Scientist: The target is a BsuPI domain-containing intracellular proteinase inhibitor from Halorubraceae, with this sequence: MRRVYDSEALRRDDEDPFSPVENDEGASRNHVNWTNVSHALVPQFLRSRAIAVDVQTSKDRYDPGEEIHFGVTFYNRFPLPVTIVTETPKPWRWAIDGNAEGSELSPNHPDERSLFRFGRSERKRFRRSWSGRVRIDQREWREAERGEHTLTVGIDAVHGAENLRAETTFHIE

The starting design is a 70-residue minibinder: HSEDLDDEVFLRMLAFLYKKSRGNPSAPEYIRQLRRAWEDGDPDAAFEVLIRFLREFMDAEESEDEEEQQ

Predicted complex (target, then binder):
């Protein structure tokens, strides 16, 4: 089963220890066990829908050779903590027209699953830029063609990655 | 099968929400809509109902502290 971290969801008794709020005044005060509640109760496919992904370029049109700056926001829409299991320690990626990271070199990451944690209603913001050039080989680059380009971003989630993507377009001219 | 596990987890979620929201006059309608959307095979509809329910119920429990931080 691919949802290893959901093994806690096997607790299906009426004695759910993660809902002591009704009777337990002191034991749940600090963390309230919201992380365990999220893991035990929220189906994995709904969990992926909890994180809103947004991407915006600094402007809609760029000159050839101009650097393209963009911002990425991940927002946990839940009033509960949400943890996304990712395929590698690199939790999210961007691509230009399907070219990962705009063809720019990045370190290899081991194929080890990792966690991308969000607190209640947390927003994570990142800024990146693309040179506007596409790598042909180790030492050769060419400028991207004029016209419309698509920037995509996504969390590299083990489950529900299709719900954790966003895209925008921009024009080089 | 993972599909059976997803249904089982969903039903446990409904039971939890029912217990936790006892006394909330809006909760029965939210739970009905959640169940309906799930049975219709519409996870996006189920999510939209769930987020509204959680915001109404769980935020009310947390909003007594009122301090918006980030």
């Amino acid at each position: 089963m691919r949802r290893v971290y959901d093994s806690e969801a096997l607790r299906r008794d009426d004695e759910d220890p993660f809902s002591p709020v009704e009777n337990d005044e002191g034991a749940s005060r600090n963390h309230v066990n919201w992380t365990n509640v999220s893991h035990a109760l929220v189906p994995q496919f709904l969990r992926s829908r909890a994180i809103a992904v947004d991407v915006q370029t600094s402007k809609d049109r760029y000159d050839p050779g101009e650097e393209i700056h963009f911002g990425v926001t991940f927002y946990n829409r839940f009033p509960l903590p949400v943890t996304i299991v990712t395929e590698t320690p690199k939790p999210w990626r961007w691509a230009i027209d399907g070219n990962a990271e705009g063809s720019e070199l990045s370190p290899n990451h081991p194929d080890e699953r990792s966690l991308f944690r969000f607190g209640r209603s947390e927003r994570k913001r990142f800024r990146r830029s693309w040179s506007g050039r596409v790598r042909i080989d180790q030492r050769e680059w060419r400028e991207a063609e004029r016209g419309e380009h698509t920037l995509t971003v996504g969390i590299d989630a083990v489950h529900g990655a299709e719900n954790l993507r966003a895209e925008t377009t921009f024009h080089i001219e | 099968h993972s599909e059976d596990l997803d249904d089982e987890v969903f039903l446990r979620m409904l039971a939890f929400l029912y217990k936790k929201s006892r006394g909330n006059p809006s909760a029965p309608e939210y739970i009905r809509q959640l169940r309906r959307a799930w049975e219709d095979g519409d996870p996006d509809a189920a999510f939209e109902v769930l987020i509204r329910f959680l915001r109404e119920f769980m935020d009310a429990e947390e909003s007594e502290d009122e301090e918006e931080q980030q």

How does it sit on the target?

Colleague: It has no reliable placement. All structures and binding effects here are computed rather than measured, so they may be mistaken.

Scientist: The first trial puts S2F and V9R into the binder's first helix, where neither old residue has a known contact. Should this count as a gain-of-binding variant?

Colleague: Yes, it gains predicted binding and becomes the working design. Phe2 rests on the target's Phe45, and Arg9 lies against the target's Pro43, despite the like charge of target Arg47 nearby. Larger side chains probably supply packing that serine and valine cannot, though the credit is shared.

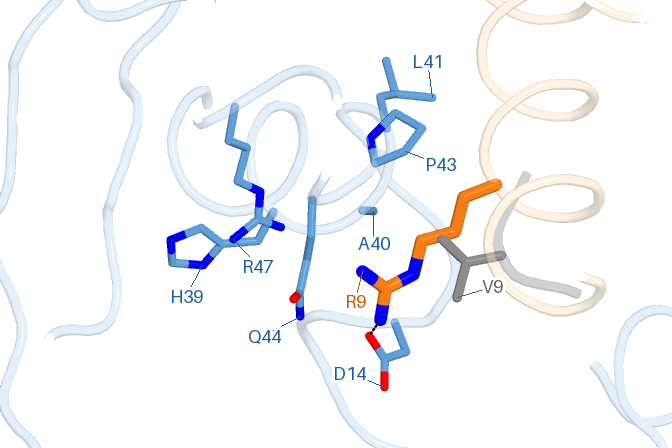
V9R near target Leu41, Pro43 and Arg47, with the old side chain gray, the new one orange and target residues blue. In every panel, a dashed line is a polar contact in that particular model; the discussion ignores those that don't recur across predictions.

Scientist: Next come F2Y, R12M and L54I. Phe2 meets target Phe45, Arg12 grazes target Pro17 and Leu41, and Leu54, in the third helix, contacts target Phe78 and Pro79. What happens to affinity?

Colleague: Predicted affinity falls, and the placement becomes uncertain. Tyrosine's hydroxyl or isoleucine's branching near the backbone could disturb a nonpolar fit, but no single mutation can be blamed.

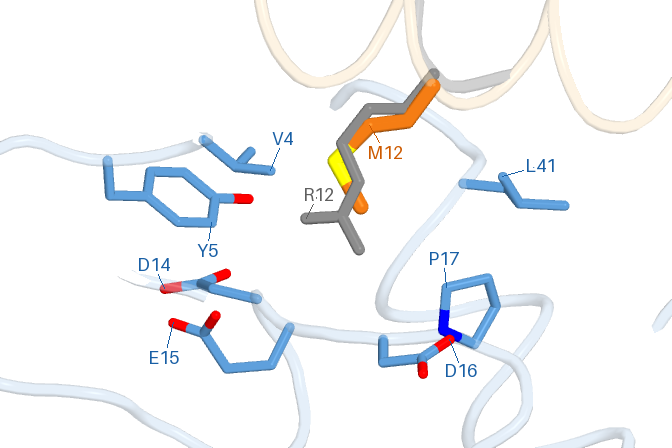
R12M, shown with target residues including Pro17 and Leu41.

Scientist: With R9L and R12H, the binder gives up the arginines at target Pro43 and beside target Pro17 and Leu41. Does it lose or gain affinity?

Colleague: It is predicted to lose affinity, with no dependable pose. Removing the repulsion from target Arg47 brings no net benefit here. Arginine's long reach may matter more, or the loss may come from position 12.

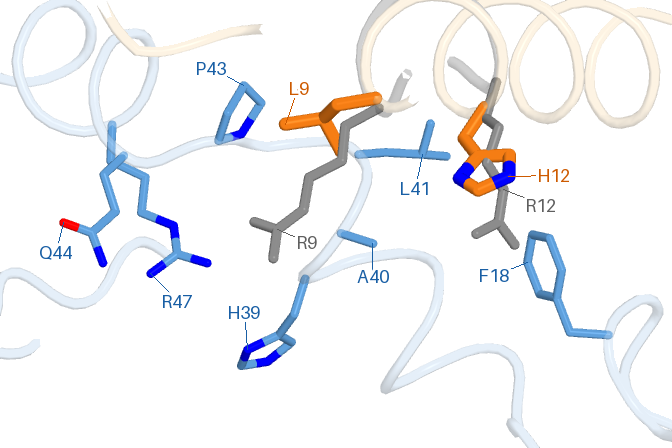
R9L and R12H, with target Leu41, Pro43 and Arg47 among the residues drawn.

Scientist: Now K20A, F47Y and E48D. Lys20 has no lasting contact. In the third helix, Phe47 sits against target Leu46, Arg49, Ala50, Arg77 and Phe78, while Glu48 brushes target Arg77. Has binding improved?

Colleague: No, predicted binding declines sharply, and the pose is unresolved. Tyrosine may push a hydroxyl into a crowded spot, and aspartate has less reach toward target Arg77. Lys20 could also matter to the fold.

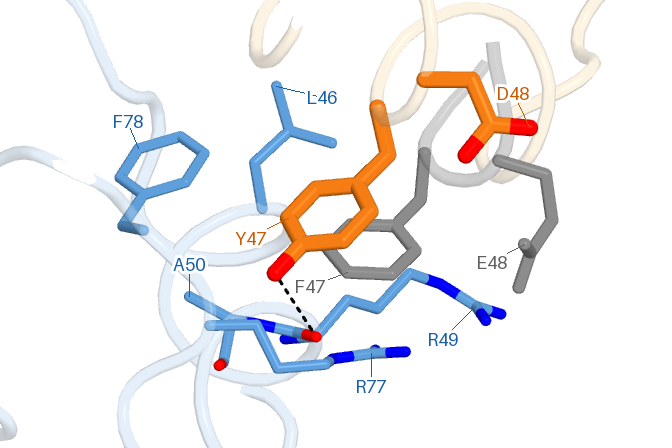
F47Y and E48D beside target Leu46, Arg49, Ala50, Arg77 and Phe78.

Scientist: Take E8S, R9Q, F16M and E62M. Glu8 and Glu62 make no regular contact, Arg9 lies on target Pro43, and Phe16 covers target Val37 and Leu41. Does this variant hold on more tightly?

Colleague: Seemingly not; its modelled grip loosens, and it has no settled position. Losing a rigid ring and shortening residue 9 could both weaken the first helix's packing.

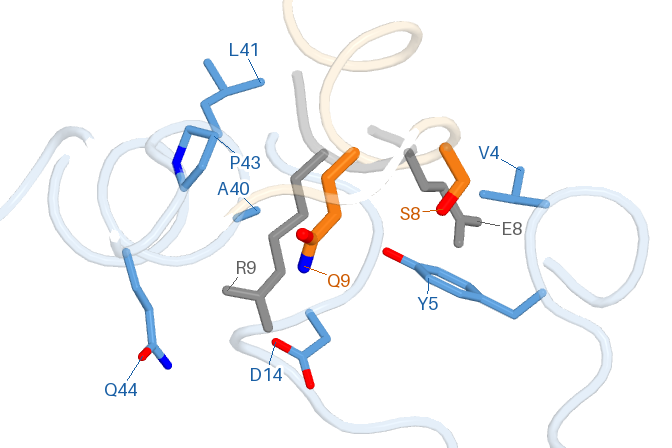
R9Q and E8S, shown with target residues including Ala40, Leu41 and Pro43.

Scientist: F47L alone replaces the ring that meets target Leu46, Arg49, Ala50, Arg77 and Phe78. Would it make the binder worse or better?

Colleague: Far better in the predictions, so it joins the working design. The binder shifts, Leu47 contacts target Arg49, Ala50 and Phe78, and Leu54 leaves target Phe78. The shorter contact list doesn't explain the gain. A smaller nonpolar side chain may seat more comfortably than a ring, which would also fit the tyrosine result.

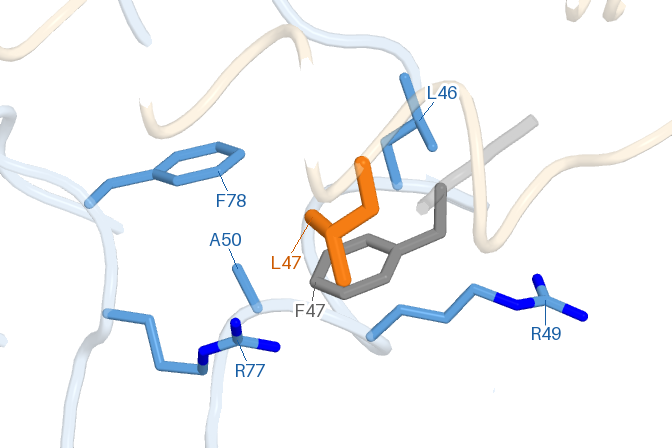
F47L among target Leu46, Arg49, Ala50, Arg77 and Phe78.

Scientist: Then P43Y, M58E and E66L. The binder's own Pro43, in the third helix, touches target Phe45 and Arg49. In the tail, Met58 lies on target Trp34, Pro79 and Leu80, while Glu66 has no steady partner. Is this a gain-of-binding variant?

Colleague: No, it loses a great deal of predicted binding. Tyr43 keeps the proline's partners and Leu66 stays free, but Glu58 retains only target Pro79. As the pose moves, binder Asp6 gains hydrogen bonds to the target backbone, while Phe2 and Phe10 lose packing. A charge on a hydrophobic patch is the likeliest cause.

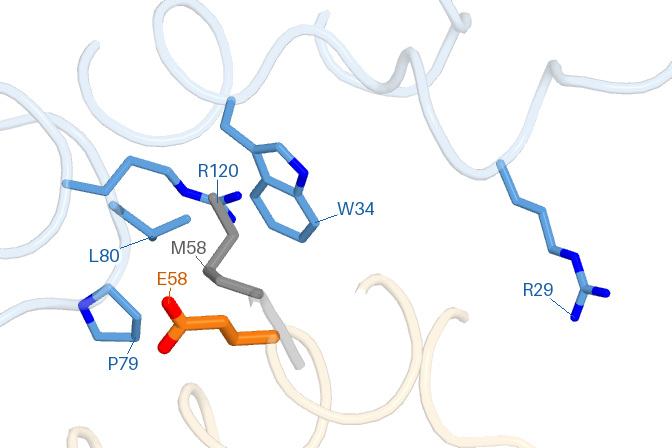
M58E near target Trp34, Pro79 and Leu80.

Scientist: Another trial combines D6E, M13L and P43Y. In the first helix, Asp6 touches target Phe45 and Met13 touches target Leu41; binder Pro43 meets target Phe45 and Arg49. What happens to affinity?

Colleague: Predicted affinity rises, and all three are carried forward. Leu13 and Tyr43 keep the same partners. Glu6 lies along target Pro43, Gln44 and Phe45, hydrogen bonding to the backbone of the last two. In the shifted pose, Phe2 adds target Gln44 and His159, and Phe10 trades target Leu46 for Pro43. Glutamate's extra length may help, though it isn't tested alone. Tyr43 appears tolerable, strengthening the suspicion of M58E.

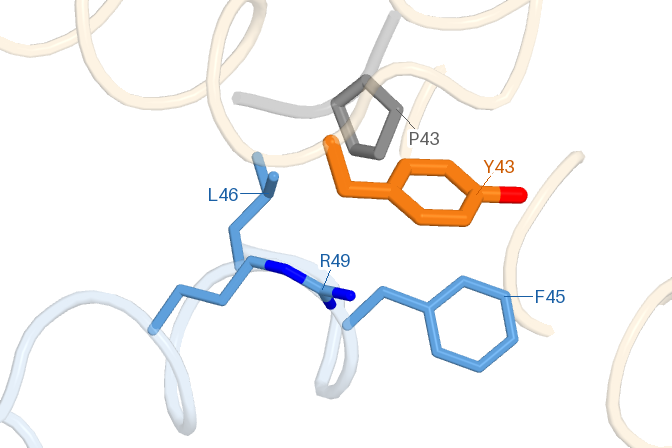
P43Y beside target Phe45, Leu46 and Arg49.

Scientist: Consider W38Y, L54F and D65A. Trp38, in the second helix, spans target Pro43, Phe45 and Leu46. Leu54 touches target Leu80, and Asp65 has no stable contact. Is affinity lost or gained?

Colleague: Lost, by prediction. Phe54 adds target Trp34 and Phe78, but Tyr38 keeps only target Pro43, and binder Arg55 loses a hydrogen bond to the backbone of target Arg77. Tyrosine's single ring probably cannot cover what tryptophan does.

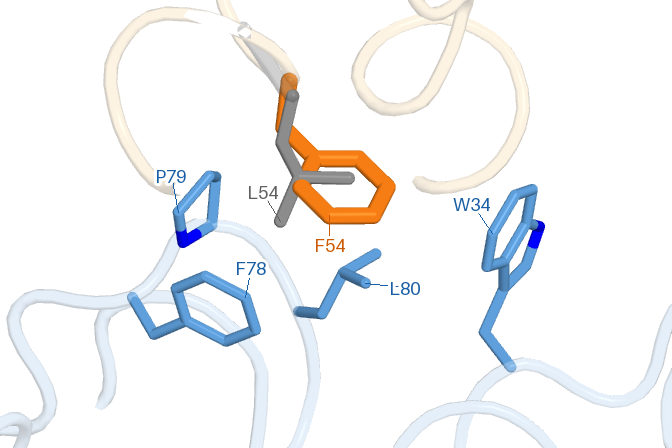
L54F with target Trp34, Phe78, Pro79 and Leu80.

Scientist: E66L by itself changes a tail residue with no steady partner. Has binding improved?

Colleague: No, predicted binding is on a par, and the working design stays. Leu66 finds no partner either, so its hydrophobic surface presumably adds nothing.

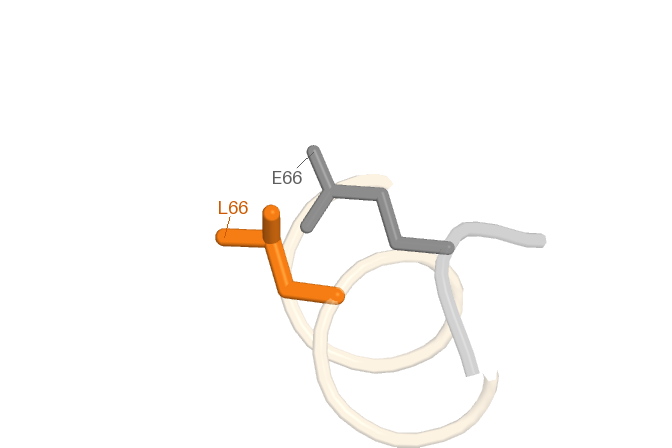
E66L, with no target residue close enough to draw.

Scientist: What about Y18R and S21T in the first helix, with A60L and E66L in the tail? None of the old residues consistently touches the target. Is the hold tighter?

Colleague: Seemingly yes, as modelled, and all four enter the working design. Leu60 settles on target Trp34, Pro79 and Leu80, and its backbone hydrogen bonds to target Arg120. With the pose adjusting, Tyr43 gains target Leu46 and Arg55 leaves target Pro79. The other three new residues remain off the interface, so Leu60 is the probable contributor, reaching a hydrophobic patch that alanine misses.

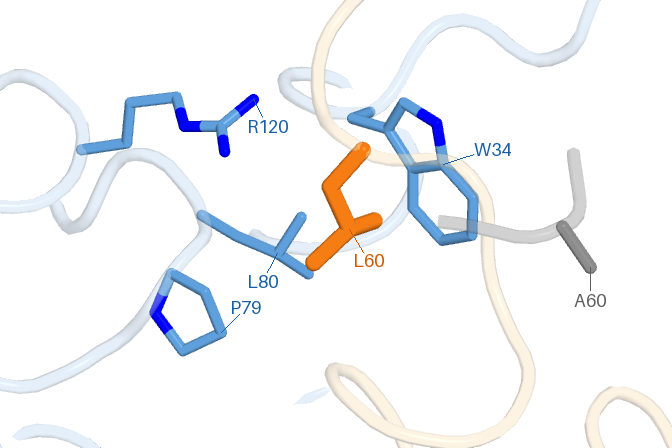
A60L near target Trp34, Pro79, Leu80 and Arg120.

Scientist: Suppose we pair W38Y with D65A. Trp38 still covers target Pro43, Phe45 and Leu46, and Asp65 remains free. Worse or better?

Colleague: Worse, in the prediction. Tyr38 again holds only target Pro43, and Ala65 makes no lasting contact. The binder moves, gaining contacts with target Trp34, but Arg9 loses target Pro43 and Leu47 loses target Leu46. With L54F absent, the smaller ring at 38 looks more suspect.

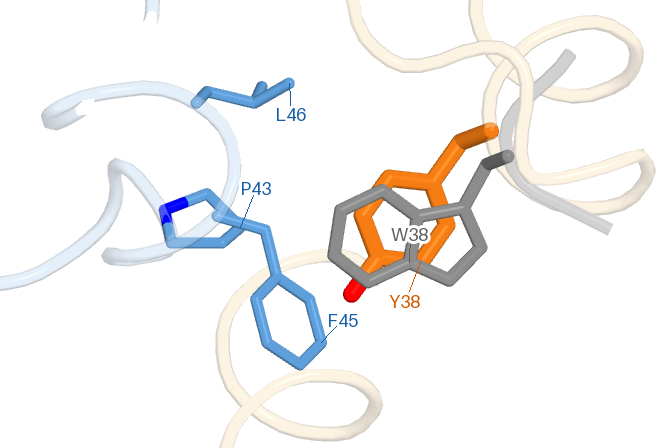
W38Y beside target Pro43, Phe45 and Leu46.

Scientist: And W38Y with L54F? Trp38 has the same partners, and Leu54 now lies on target Phe78, Pro79 and Leu80. Should that count as a gain of binding?

Colleague: No, it loses predicted binding. In a shifted pose, Phe54 swaps target Pro79 for Trp34, while Tyr38 again lets go of target Phe45 and Leu46. That recurring loss points to W38Y, and phenylalanine at 54 doesn't make up for it.

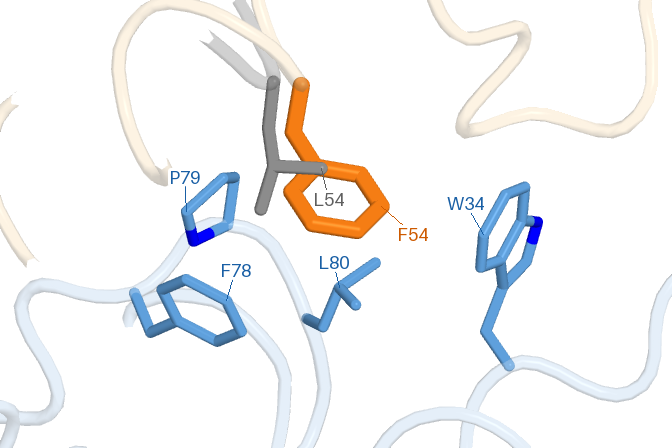
L54F among target Trp34, Phe78, Pro79 and Leu80.

Scientist: Now E3Q, F10P, L13P and L60E. Glu3 skims target Phe45, Phe10 meets target Pro43, Leu13 meets target Leu41, and Leu60 occupies the target's Trp34 patch. What happens to affinity?

Colleague: Predicted affinity falls steeply. Pro13 still touches target Leu41, but Gln3, Pro10 and Glu60 have no steady contacts, and Phe2 loses all its partners as the binder moves. Prolines lack the backbone hydrogen a helix needs, so they probably distort the first helix, while glutamate suits the hydrophobic patch poorly.

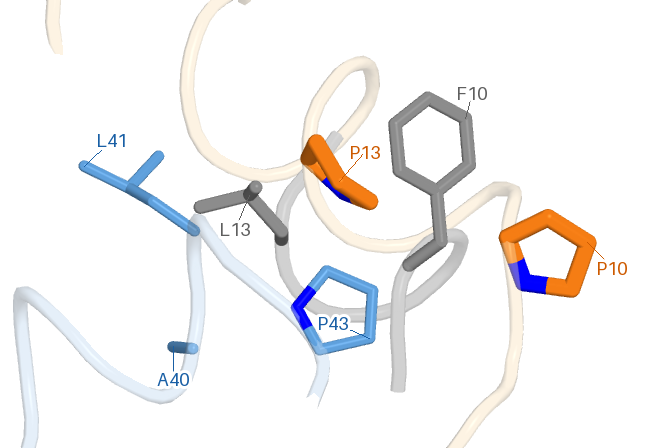
L13P and F10P near target Ala40, Leu41 and Pro43.

Scientist: Take E3L, R9V, L50W and S63M. Glu3 grazes target Phe45, Arg9 now runs along target Ala40 through Pro43, Leu50 rests on target Phe78, and Ser63 is free. Does this lose or gain affinity?

Colleague: It loses heavily in the predictions and has no trustworthy pose. Valine probably cannot span arginine's stretch of the target, and tryptophan may crowd target Phe78.

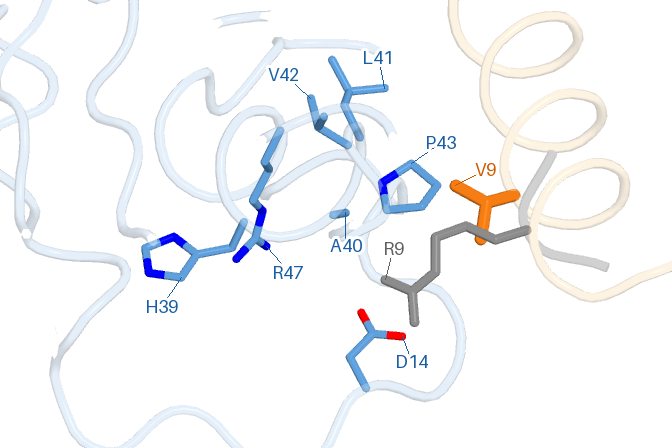
R9V beside target Ala40, Leu41, Val42, Pro43 and Arg47.

Scientist: Which design is best overall?

Colleague: The one carrying S2F, D6E, V9R, M13L, Y18R, S21T, P43Y, F47L, A60L and E66L. It has a confident modelled interface and is predicted to bind far better than the start. Its sequence is: HFEDLEDERFLRLLAFLRKKTRGNPSAPEYIRQLRRAWEDGDYDAALEVLIRFLREFMDLEESEDLEEQQ

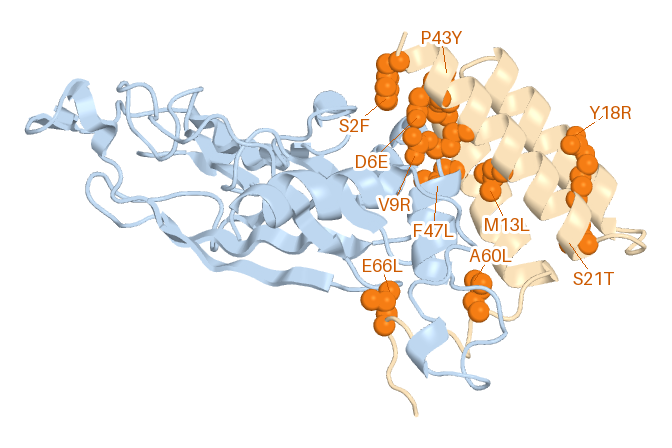
The whole final complex, with the target pale blue, the binder pale orange and side chains that differ from the start as orange spheres.

Scientist: So what does this target want from a binder?

Colleague: The predictions favor broad nonpolar packing with a few polar anchors. On the binder's first helix, Phe2, Phe10, Leu13 and Phe16 cover the surface around target Val37, Leu41, Pro43 and Phe45. Glu6 bonds to the target backbone, and position 9 seems to need arginine's length, since every variant without it lacks a reliable pose. Tryptophan's broad ring suits position 38, with Tyr43 also meeting target Phe45 and Leu46.

Leucine at 47 has the clearest support, as the only gain from a lone mutation. It joins Leu50, Ile51 and Leu54 around target Phe78, while binder Asp44 and Glu48 form salt bridges with target Arg49 and Arg77. Met58 and Leu60 provide hydrophobic cover for target Trp34.

The predictions argue against a ring at 47 and, less directly because other mutations come along, against tyrosine at 38, tryptophan at 50, prolines within the first helix and negative charge at 58 or 60.